A tryptophan sitting just ahead of a pair of cysteines is the landmark of this site on the target, a thioredoxin family protein from Marinovum. Next to it, a helix and a nearby loop present hydrophobic side chains bordered by charged ones.

Target sequence: MTLAAPALLPKSSDDVTASITSYWVEFDRSRIAREVSQGKTVFVDVTADWCITCKANKTLVLDREPVLGALGEEGVIAMRADWTRPDAKIQSYLEAHGRYAIPLNIVYGPNAPEGIILSELLSADAVLEALSAANLSAVRKR

Starting minibinder, 86 residues: DDREVDEFRAFFESNDDDEELEEYARERFERRGLSARDYQEAMIAFRQLLELKRLLRSGDLSDDDRELYEEIFEYILRQMFRFRRR

A model of the two together, with the target as the first chain:
């Protein structure tokens, strides 16, 4: 009597890159404040399939190390607002920031609950600096 | 093709008059016979190239940021000419 051992090993070393979209959660504006109150950092990416600049940012910054790994870290919520089709919630969010164009990237955290707005053209350093600046642990309290 | 991209890049980089550049882009994409939707998206991408040009010429970029923005510029430029099938 032999039990078949399942060989479901985590042997996909490229699963991290192949599942880039797997840690992205759907946009929910009310969730941002909730996650921040729990000490989380929230990275919001407002994007669309027709937005070439958004796709450039994705391919060359968001989906590339070191940002790819940073956005997937525990304690970081990567939230994507897909504005490919008209969406009143996403439009309202853009308008709240004086915007009606994308890309828009904002980083929230306990140290920046109102959000740090990034440039339309991203850089790895700018994203990492914003994640760090918004992080509660960077502000050591007594 | 690469030739069309290279011609656009040369004119774009050698010209500092944004109004003249926009007129050039309009004329070029109108001649390609794009759908109205594809034309609009090509012109949106063109405006991003104008912003990239401004950033790359500002002189305030680190070497890493300059290299990245040059990559983004090339990505956007190539995508503009891919809207058109064939």
């Amino acid at each position: 009597m032999t039990l078949a051992a399942p060989a479901l090993l985590p042997k996909s070393s490229d699963d991290v890159t192949a599942s880039i979209t797997s840690y992205w959660v759907e946009f929910d504006r009310s969730r941002i404040a909730r996650e921040v109150s729990q000490g989380k950092t929230v990275f919001v990416d407002v994007t669309a399939d027709w937005c070439i600049t958004c796709k450039a940012n994705k391919t060359l910054v968001l989906d590339r190390e070191p940002v790819l790994g940073a956005l997937g870290e525990e304690g970081v919520i990567a939230m994507r607002a897909d504005w490919t089709r008209p969406d009143a919630k996403i439009q309202s969010y853009l308008e709240a920031h004086g915007r009606y164009a994308i890309p828009l990237n904002i980083v929230y955290g306990p140290n920046a609950p109102e959000g740090i707005i990034l440039s339309e053209l991203l850089s790895a350093d700018a994203v990492l600096e914003a994640l760090s600046a918004a992080n509660l642990s960077a502000v050591r309290k007594r | 093709d690469d030739r069309e991209v290279d011609e656009f890049r040369a004119f774009f980089e050698s010209n500092d008059d944004d109004e003249e550049l926009e007129e050039y882009a309009r004329e070029r994409f109108e001649r390609r016979g794009l759908s109205a939707r594809d034309y609009q998206e090509a012109m949106i991408a063109f405006r991003q190239l104008l912003e990239l040009k401004r950033l790359l010429r500002s002189g305030d970029l680190s070497d890493d940021d300059r290299e990245l923005y040059e990559e983004i510029f090339e990505y956007i430029l190539r995508q503009m000419f891919r809207f058109r099938r064939r």

All structures and outcomes here are computed, and none has been tested at the bench.

The binder starts out using helices 3 and 4. From helix 3, Glu41, Gln48 and Leu52 meet target Trp50, Thr53 and Leu121, respectively. Helix 4 lies along the target helix carrying Ile52, Ala56 and Leu60. Each trial modifies the best design so far, which I'll call the reference, and changes always refer to binder positions.

## Trial 1: Q79E

The predicted verdict on Q79E is a gain. Binder Gln79, in helix 4, rests against target Ile52. Glutamate has the same reach, keeps that contact and adds a salt bridge to target Lys55. The pairing may help here, though that doesn't establish that a charge is required. This variant becomes the reference.

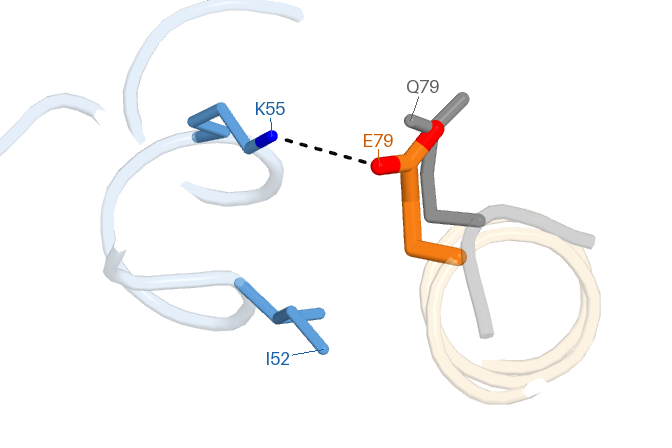
Q79E beside target Ile52 and Lys55, with the old side chain gray, the new one orange and target residues blue. Only one of the repeated predictions is pictured each time, with dashes for its possible hydrogen bonds; only those that persist from model to model count as bonds in the text.

## Trial 2: R37I

Grafting R37I onto the reference leaves its modelled grip on the target about the same. Neither arginine nor isoleucine makes lasting contact from this helix 3 position, which probably explains the indifference. Arg37 stays.

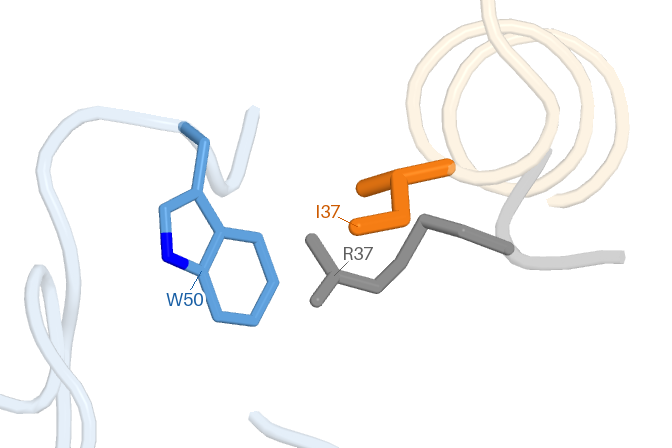
R37I, shown with target Trp50.

## Trial 3: E51W+L52W

The predicted interaction between the target and the E51W+L52W variant suffers badly. Binder Glu51 and Leu52, neighbors in helix 3, both lean on target Leu121, but the variant cannot be placed with confidence. Two indole rings may be too bulky here, though neither can be blamed individually. Both changes are dropped.

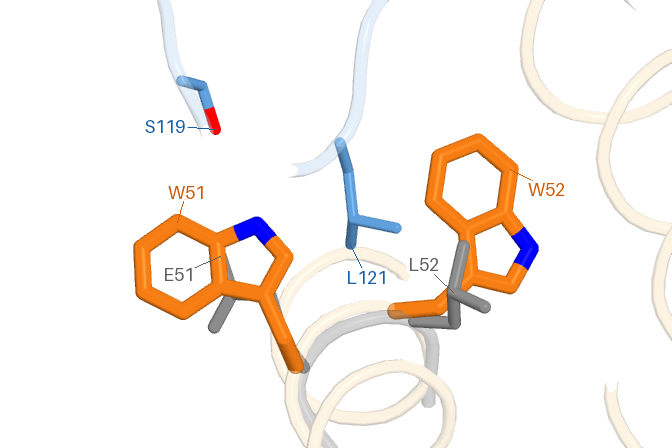
E51W+L52W laid onto the reference pose, near target Ser119 and Leu121.

## Trial 4: E79W

For mutant E79W, computed target binding is greatly diminished. Binder Glu79 touches target Ile52 and pairs with Lys55, whereas tryptophan yields no reliable binding arrangement. A large ring plausibly fits poorly where a slimmer polar side chain sits. The reference keeps Glu79.

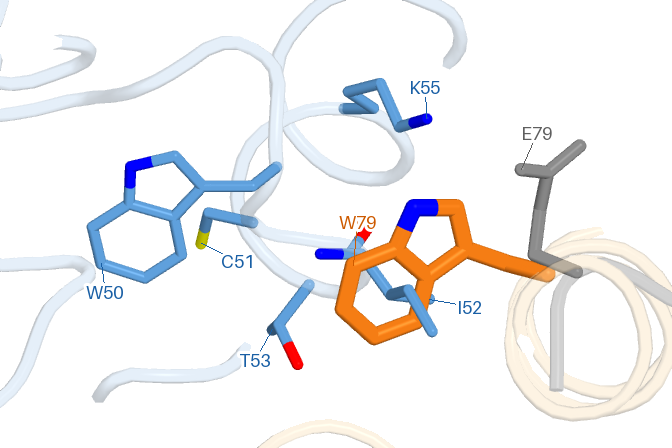
E79W overlaid on the reference pose, among target Trp50, Cys51, Ile52, Thr53 and Lys55.

## Trial 5: L52Q+E79D

After L52Q+E79D, the expected affinity is far lower. In the reference, binder Leu52 covers target Leu121 and binder Glu79 reaches target Ile52 and Lys55; the variant's placement is uncertain. Glutamine makes a hydrophobic contact polar, while aspartate keeps the charge but shortens the reach. Either could be responsible, and neither is kept.

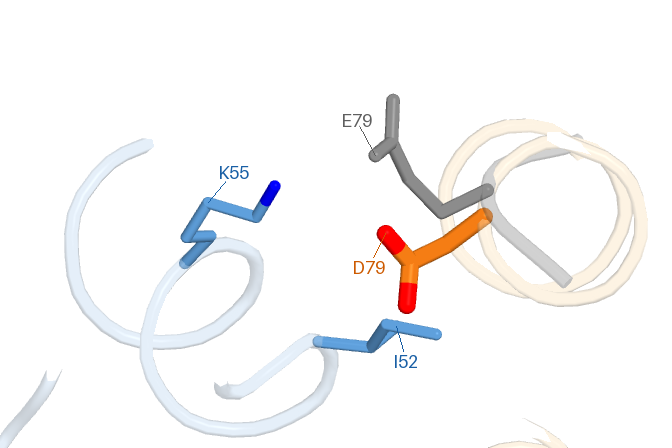
E79D from the double variant, laid onto the reference pose by target Ile52 and Lys55.

## Trial 6: I76Y

I76Y comes out as a large predicted loss. Binder Ile76, in helix 4, sits against target Ile52. Tyrosine instead meets target Ala56 and Leu121, and the binder docks differently. My reading is that the original arrangement lacks room for the ring. Ile76 is retained.

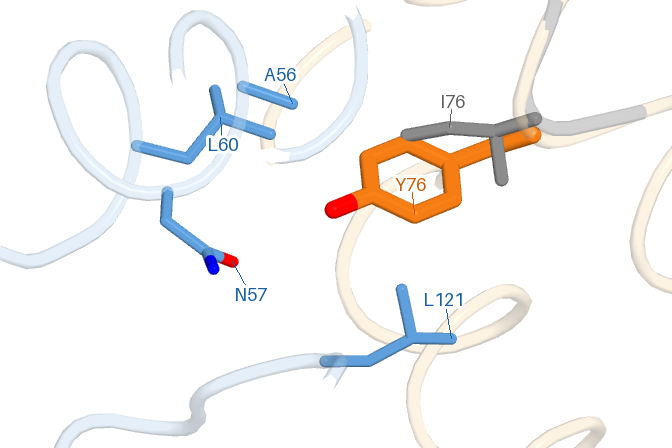
I76Y with the old binder laid onto the new pose, near target Ala56, Asn57, Leu60 and Leu121.

## Trial 7: E51V+Y69I

Adding E51V+Y69I to the reference greatly loosens its predicted grip. Binder Glu51 touches target Leu121, and binder Tyr69, in helix 4, touches target Ser123. With both replaced, no trustworthy complex emerges. The new side chains are beta-branched and shorter, which could disturb packing, but their effects can't be separated. The reference stands.

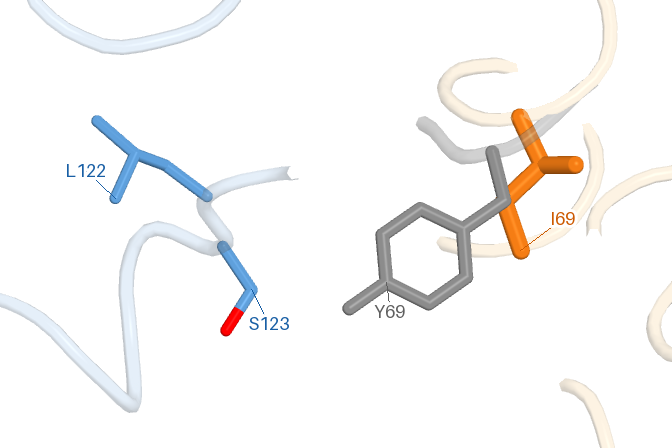
Y69I beside target Leu122 and Ser123.

## Trial 8: Q48M

The modelled interaction with the target suffers in the Q48M variant. Binder Gln48, in helix 3, lies against target Thr53 and Leu121 and hydrogen bonds to Glu120. Methionine preserves the packing but loses the hydrogen bond, suggesting that this position prefers a side chain able to make a polar contact. The change is discarded.

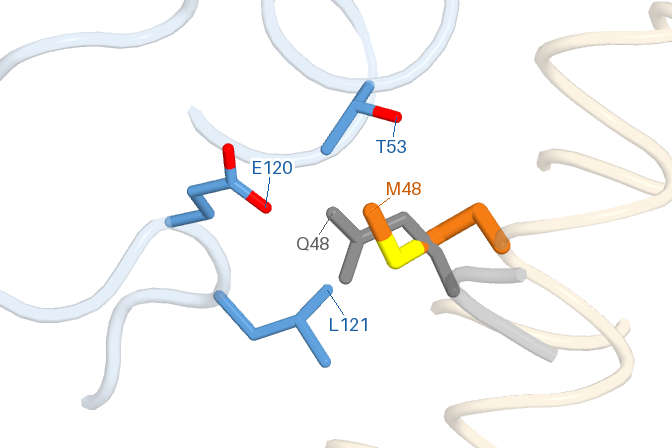
Q48M with target Thr53, Glu120 and Leu121.

## Trial 9: E41R+Q48S

Mutant E41R+Q48S shows enhanced binding in the prediction. Binder Arg41 lies against target Trp50, as the glutamate did. Binder Ser48 gives up glutamine's contacts with target Glu120 and Leu121 and hydrogen bonds to Thr53. Over in helix 4, binder Ile76 gains contact with target Thr53 and Ala56.

A small serine may let the helices settle closer while still supplying a hydrogen bond, and arginine generally suits an aromatic neighbor. The credit can't be divided, and both changes enter the reference.

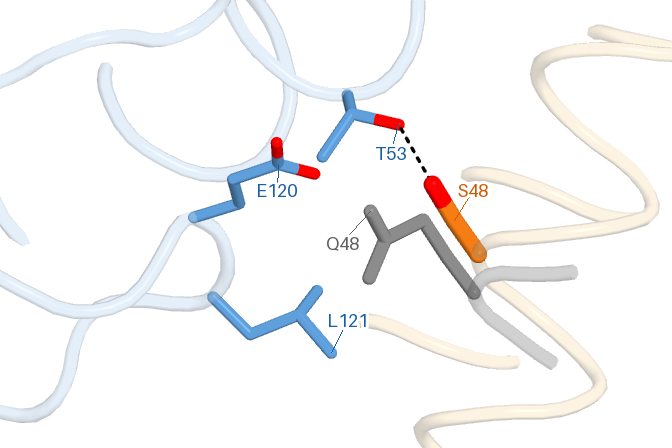
Q48S with target Thr53, Glu120 and Leu121.

## Trial 10: D65Y+Y69W

After D65Y+Y69W, computed affinity is much lower. In helix 4, binder Asp65 sits near the like-charged target Asp125, while binder Tyr69 touches target Ser123 and hydrogen bonds to the backbone of Leu121. The variant finds no dependable placement. Any relief of repulsion may be outweighed by added bulk or by losing Tyr69. Neither change goes forward.

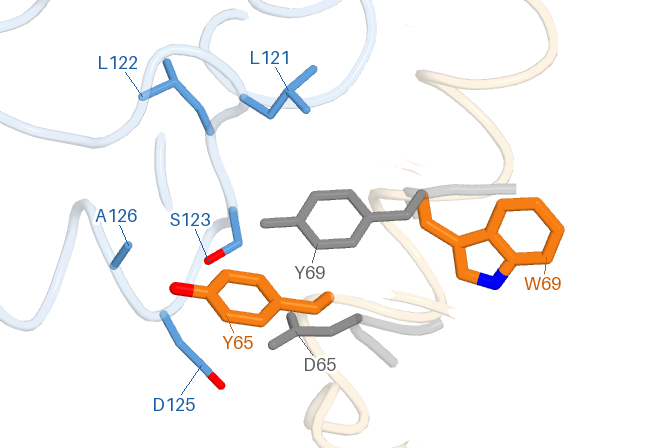
D65Y+Y69W laid onto the reference pose, near target Leu121, Leu122, Ser123, Asp125 and Ala126.

## Trial 11: I72M+R86Q

The computed verdict on I72M+R86Q is a gain. Binder Ile72, in helix 4, contacts target Leu60, and the longer, flexible methionine reaches both Leu60 and Leu121. Position 86, at the binder's tail, has no stable target contact before or after. Bridging the leucines is therefore the likelier explanation, although I72M isn't tested alone. Both changes join the reference.

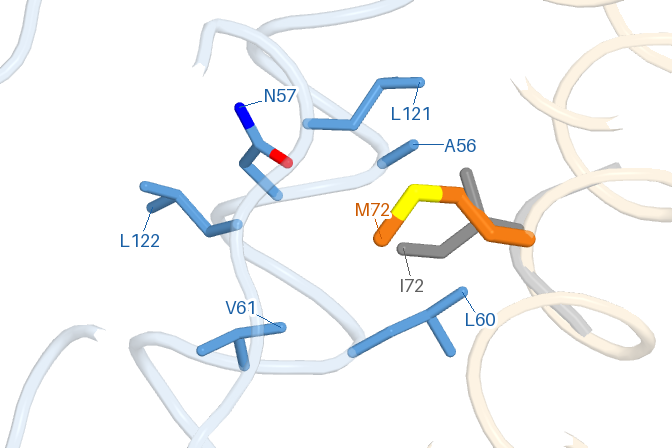
I72M among target Ala56, Asn57, Leu60, Val61, Leu121 and Leu122.

## Trial 12: E79N

Putting E79N into the reference leaves its predicted grip essentially unchanged. Binder Asn79 still touches target Ile52 but has no salt bridge to Lys55. So the bridge looks dispensable, at least in this background, and a modest polar side chain against Ile52 may be enough. The reference keeps Glu79.

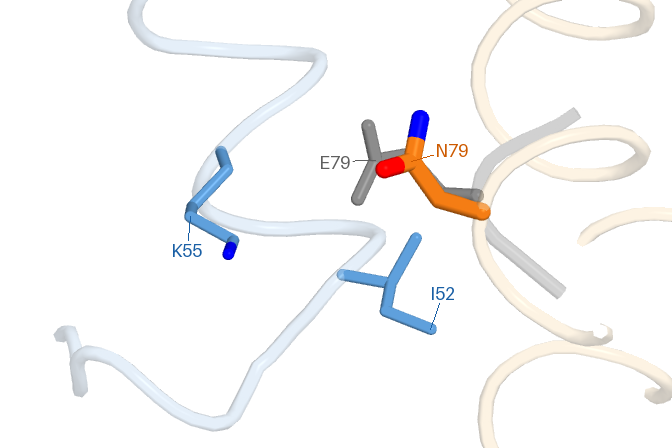
E79N beside target Ile52 and Lys55.

## Trial 13: R31E+L52I

The computed interaction is largely unaffected by R31E+L52I. Binder position 31, in helix 2, makes no persistent target contact with either charge. At binder position 52, isoleucine meets target Leu121 just as leucine does, consistent with a similar aliphatic group doing the same job. Neither change is adopted.

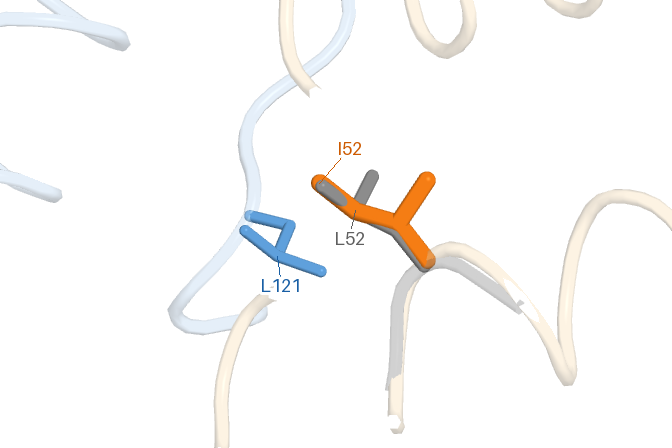
Binder change L52I next to target Leu121.

## Trial 14: Y69L

For mutant Y69L, predicted binding is sharply diminished. In the current reference, binder Tyr69 only grazes target Leu121, Leu122 and Ser123, and leucine holds no consistent contact. Such light contacts don't explain so large a loss. Tyrosine might help shape the binder's own surface, but that is a guess. Tyr69 stays.

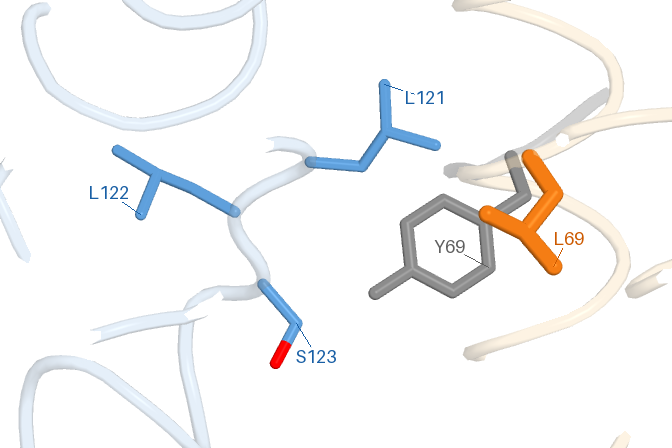
Y69L with target Leu121, Leu122 and Ser123.

## Trial 15: E51K+Y75F

After E51K+Y75F, the expected affinity is about the same. Binder position 51 trades contact with target Leu121 for a salt bridge to Glu120. In helix 4, binder Phe75 keeps tyrosine's contacts with target Lys55, Ala56 and Thr59 and also reaches Leu60. The new contacts bring no evident net benefit, so the reference is unchanged.

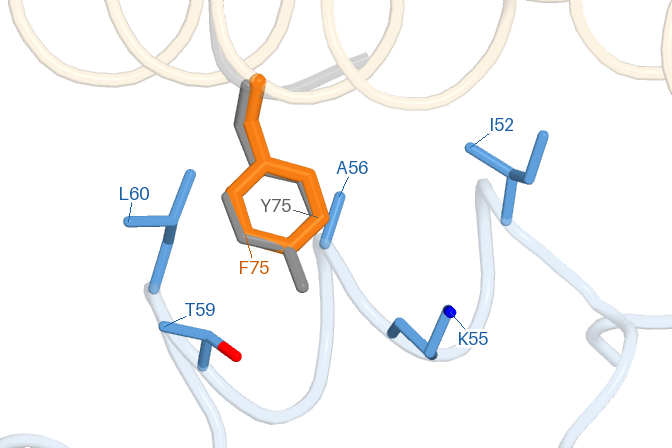
Y75F from the double variant, with target Ile52, Lys55, Ala56, Thr59 and Leu60.

## Trial 16: R41L+Y75D

R41L+Y75D registers as a heavy predicted loss. Binder Arg41 normally meets target Trp50, and binder Tyr75 covers target Lys55, Ala56 and Thr59; the variant has no convincing docked arrangement. Swapping a broad ring for a short carboxylate plausibly strips away packing, though R41L may contribute too. Both are dropped.

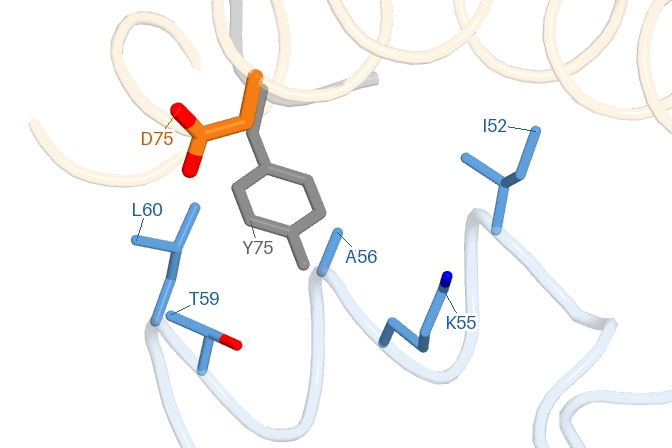
Y75D laid onto the reference pose, by target Ile52, Lys55, Ala56, Thr59 and Leu60.

## Trial 17: Y75F

Grafting Y75F alone onto the reference leaves its modelled grip much as it was. Either ring lies across target Lys55, Ala56 and Thr59. That points to the ring as the useful part, with little contribution from the hydroxyl. Binder Tyr75 remains.

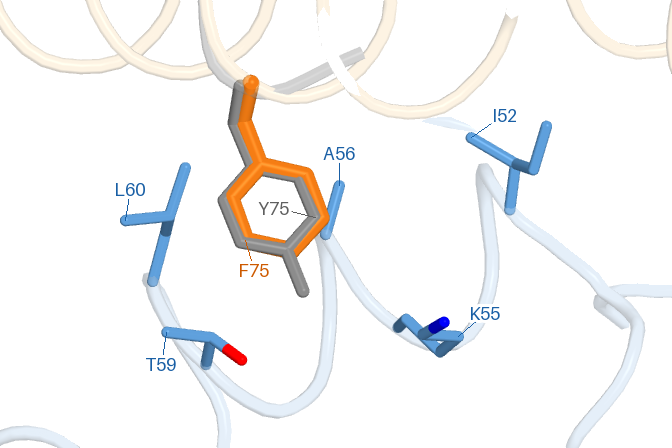
Y75F with target Ile52, Lys55, Ala56, Thr59 and Leu60.

## Trial 18: I76F

The predicted interaction between the target and the I76F variant suffers. Phenylalanine keeps isoleucine's contacts with target Ile52 and Ala56 and adds Thr53 and Leu121. Binder Ile44 now touches target Ile52, and binder Tyr75 hydrogen bonds to that residue's backbone.

Meanwhile, binder Arg41 leaves target Trp50, binder Ala45 leaves target Ile52, and binder Ser48 loses its hydrogen bond to target Thr53. The ring seems to win local packing by unseating helix 3. The reference keeps Ile76.

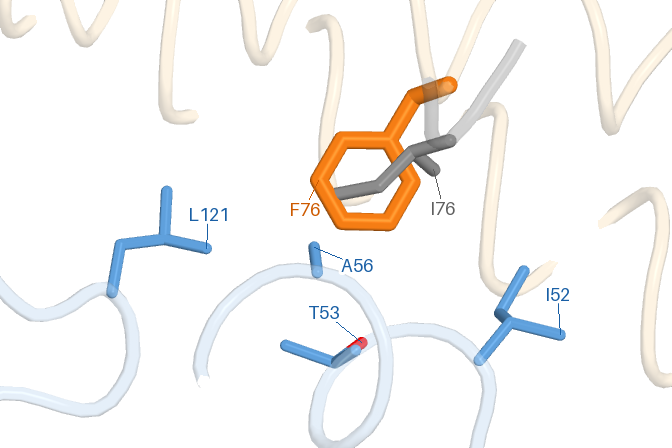
I76F among target Ile52, Thr53, Ala56 and Leu121.

## Trial 19: R37E

In mutant R37E, computed binding is roughly preserved. Binder position 37 has no settled target contact with either charge, matching its tolerance of isoleucine. The change is not kept.

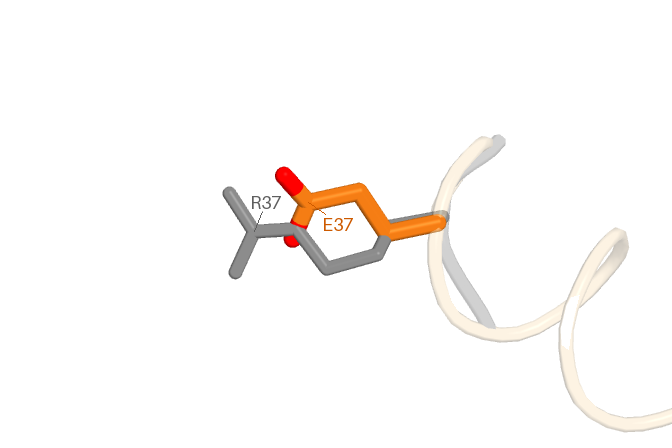
R37E, with no target residue close enough to draw.

## The best design and what this target wants

The best design carries E41R+Q48S+I72M+Q79E+R86Q. It is predicted to bind far better than the start, and its interface is modelled with confidence.

Final sequence: DDREVDEFRAFFESNDDDEELEEYARERFERRGLSARDYQRAMIAFRSLLELKRLLRSGDLSDDDRELYEEMFEYILREMFRFRRQ

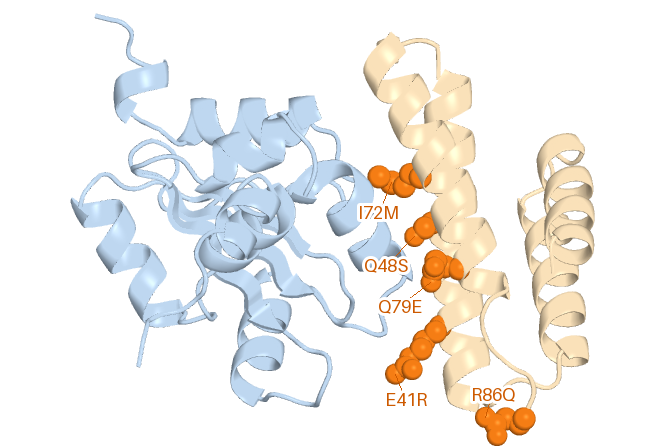
The whole final complex, with the target pale blue, the binder pale orange and side chains that differ from the start as orange spheres.

The predictions favor a closely fitted hydrophobic strip on binder helix 4. Leu68 covers target Leu60, Val61 and Ser123, and a flexible Met72 spans target Leu60 and Leu121. Binder position 75 takes either tyrosine or phenylalanine, while position 76 does better with isoleucine than with either ring against target Ile52 and Ala56. Binder Tyr69 is worth keeping despite its faint contacts, since every variant replacing it fares far worse.

On helix 3, they favor a small hydrogen-bonding Ser48 facing target Thr53, together with Arg41 on target Trp50. Binder position 52 accepts leucine or isoleucine against target Leu121, which binder Glu51 and Leu55 also touch. Binder Ala45 and Phe83 help enclose target Ile52.

At the edges, binder Glu71 pairs with target Arg64 and binder Glu79 with target Lys55, although asparagine serves about as well at 79. The predictions argue against aromatic bulk at binder positions 76 and 79 and against methionine at 48. Less certainly, because the changes come in pairs, they also disfavor tryptophans at 51 and 52, glutamine at 52 and aspartate at 75. An extra contact appears useful only when the rest of the interface stays seated.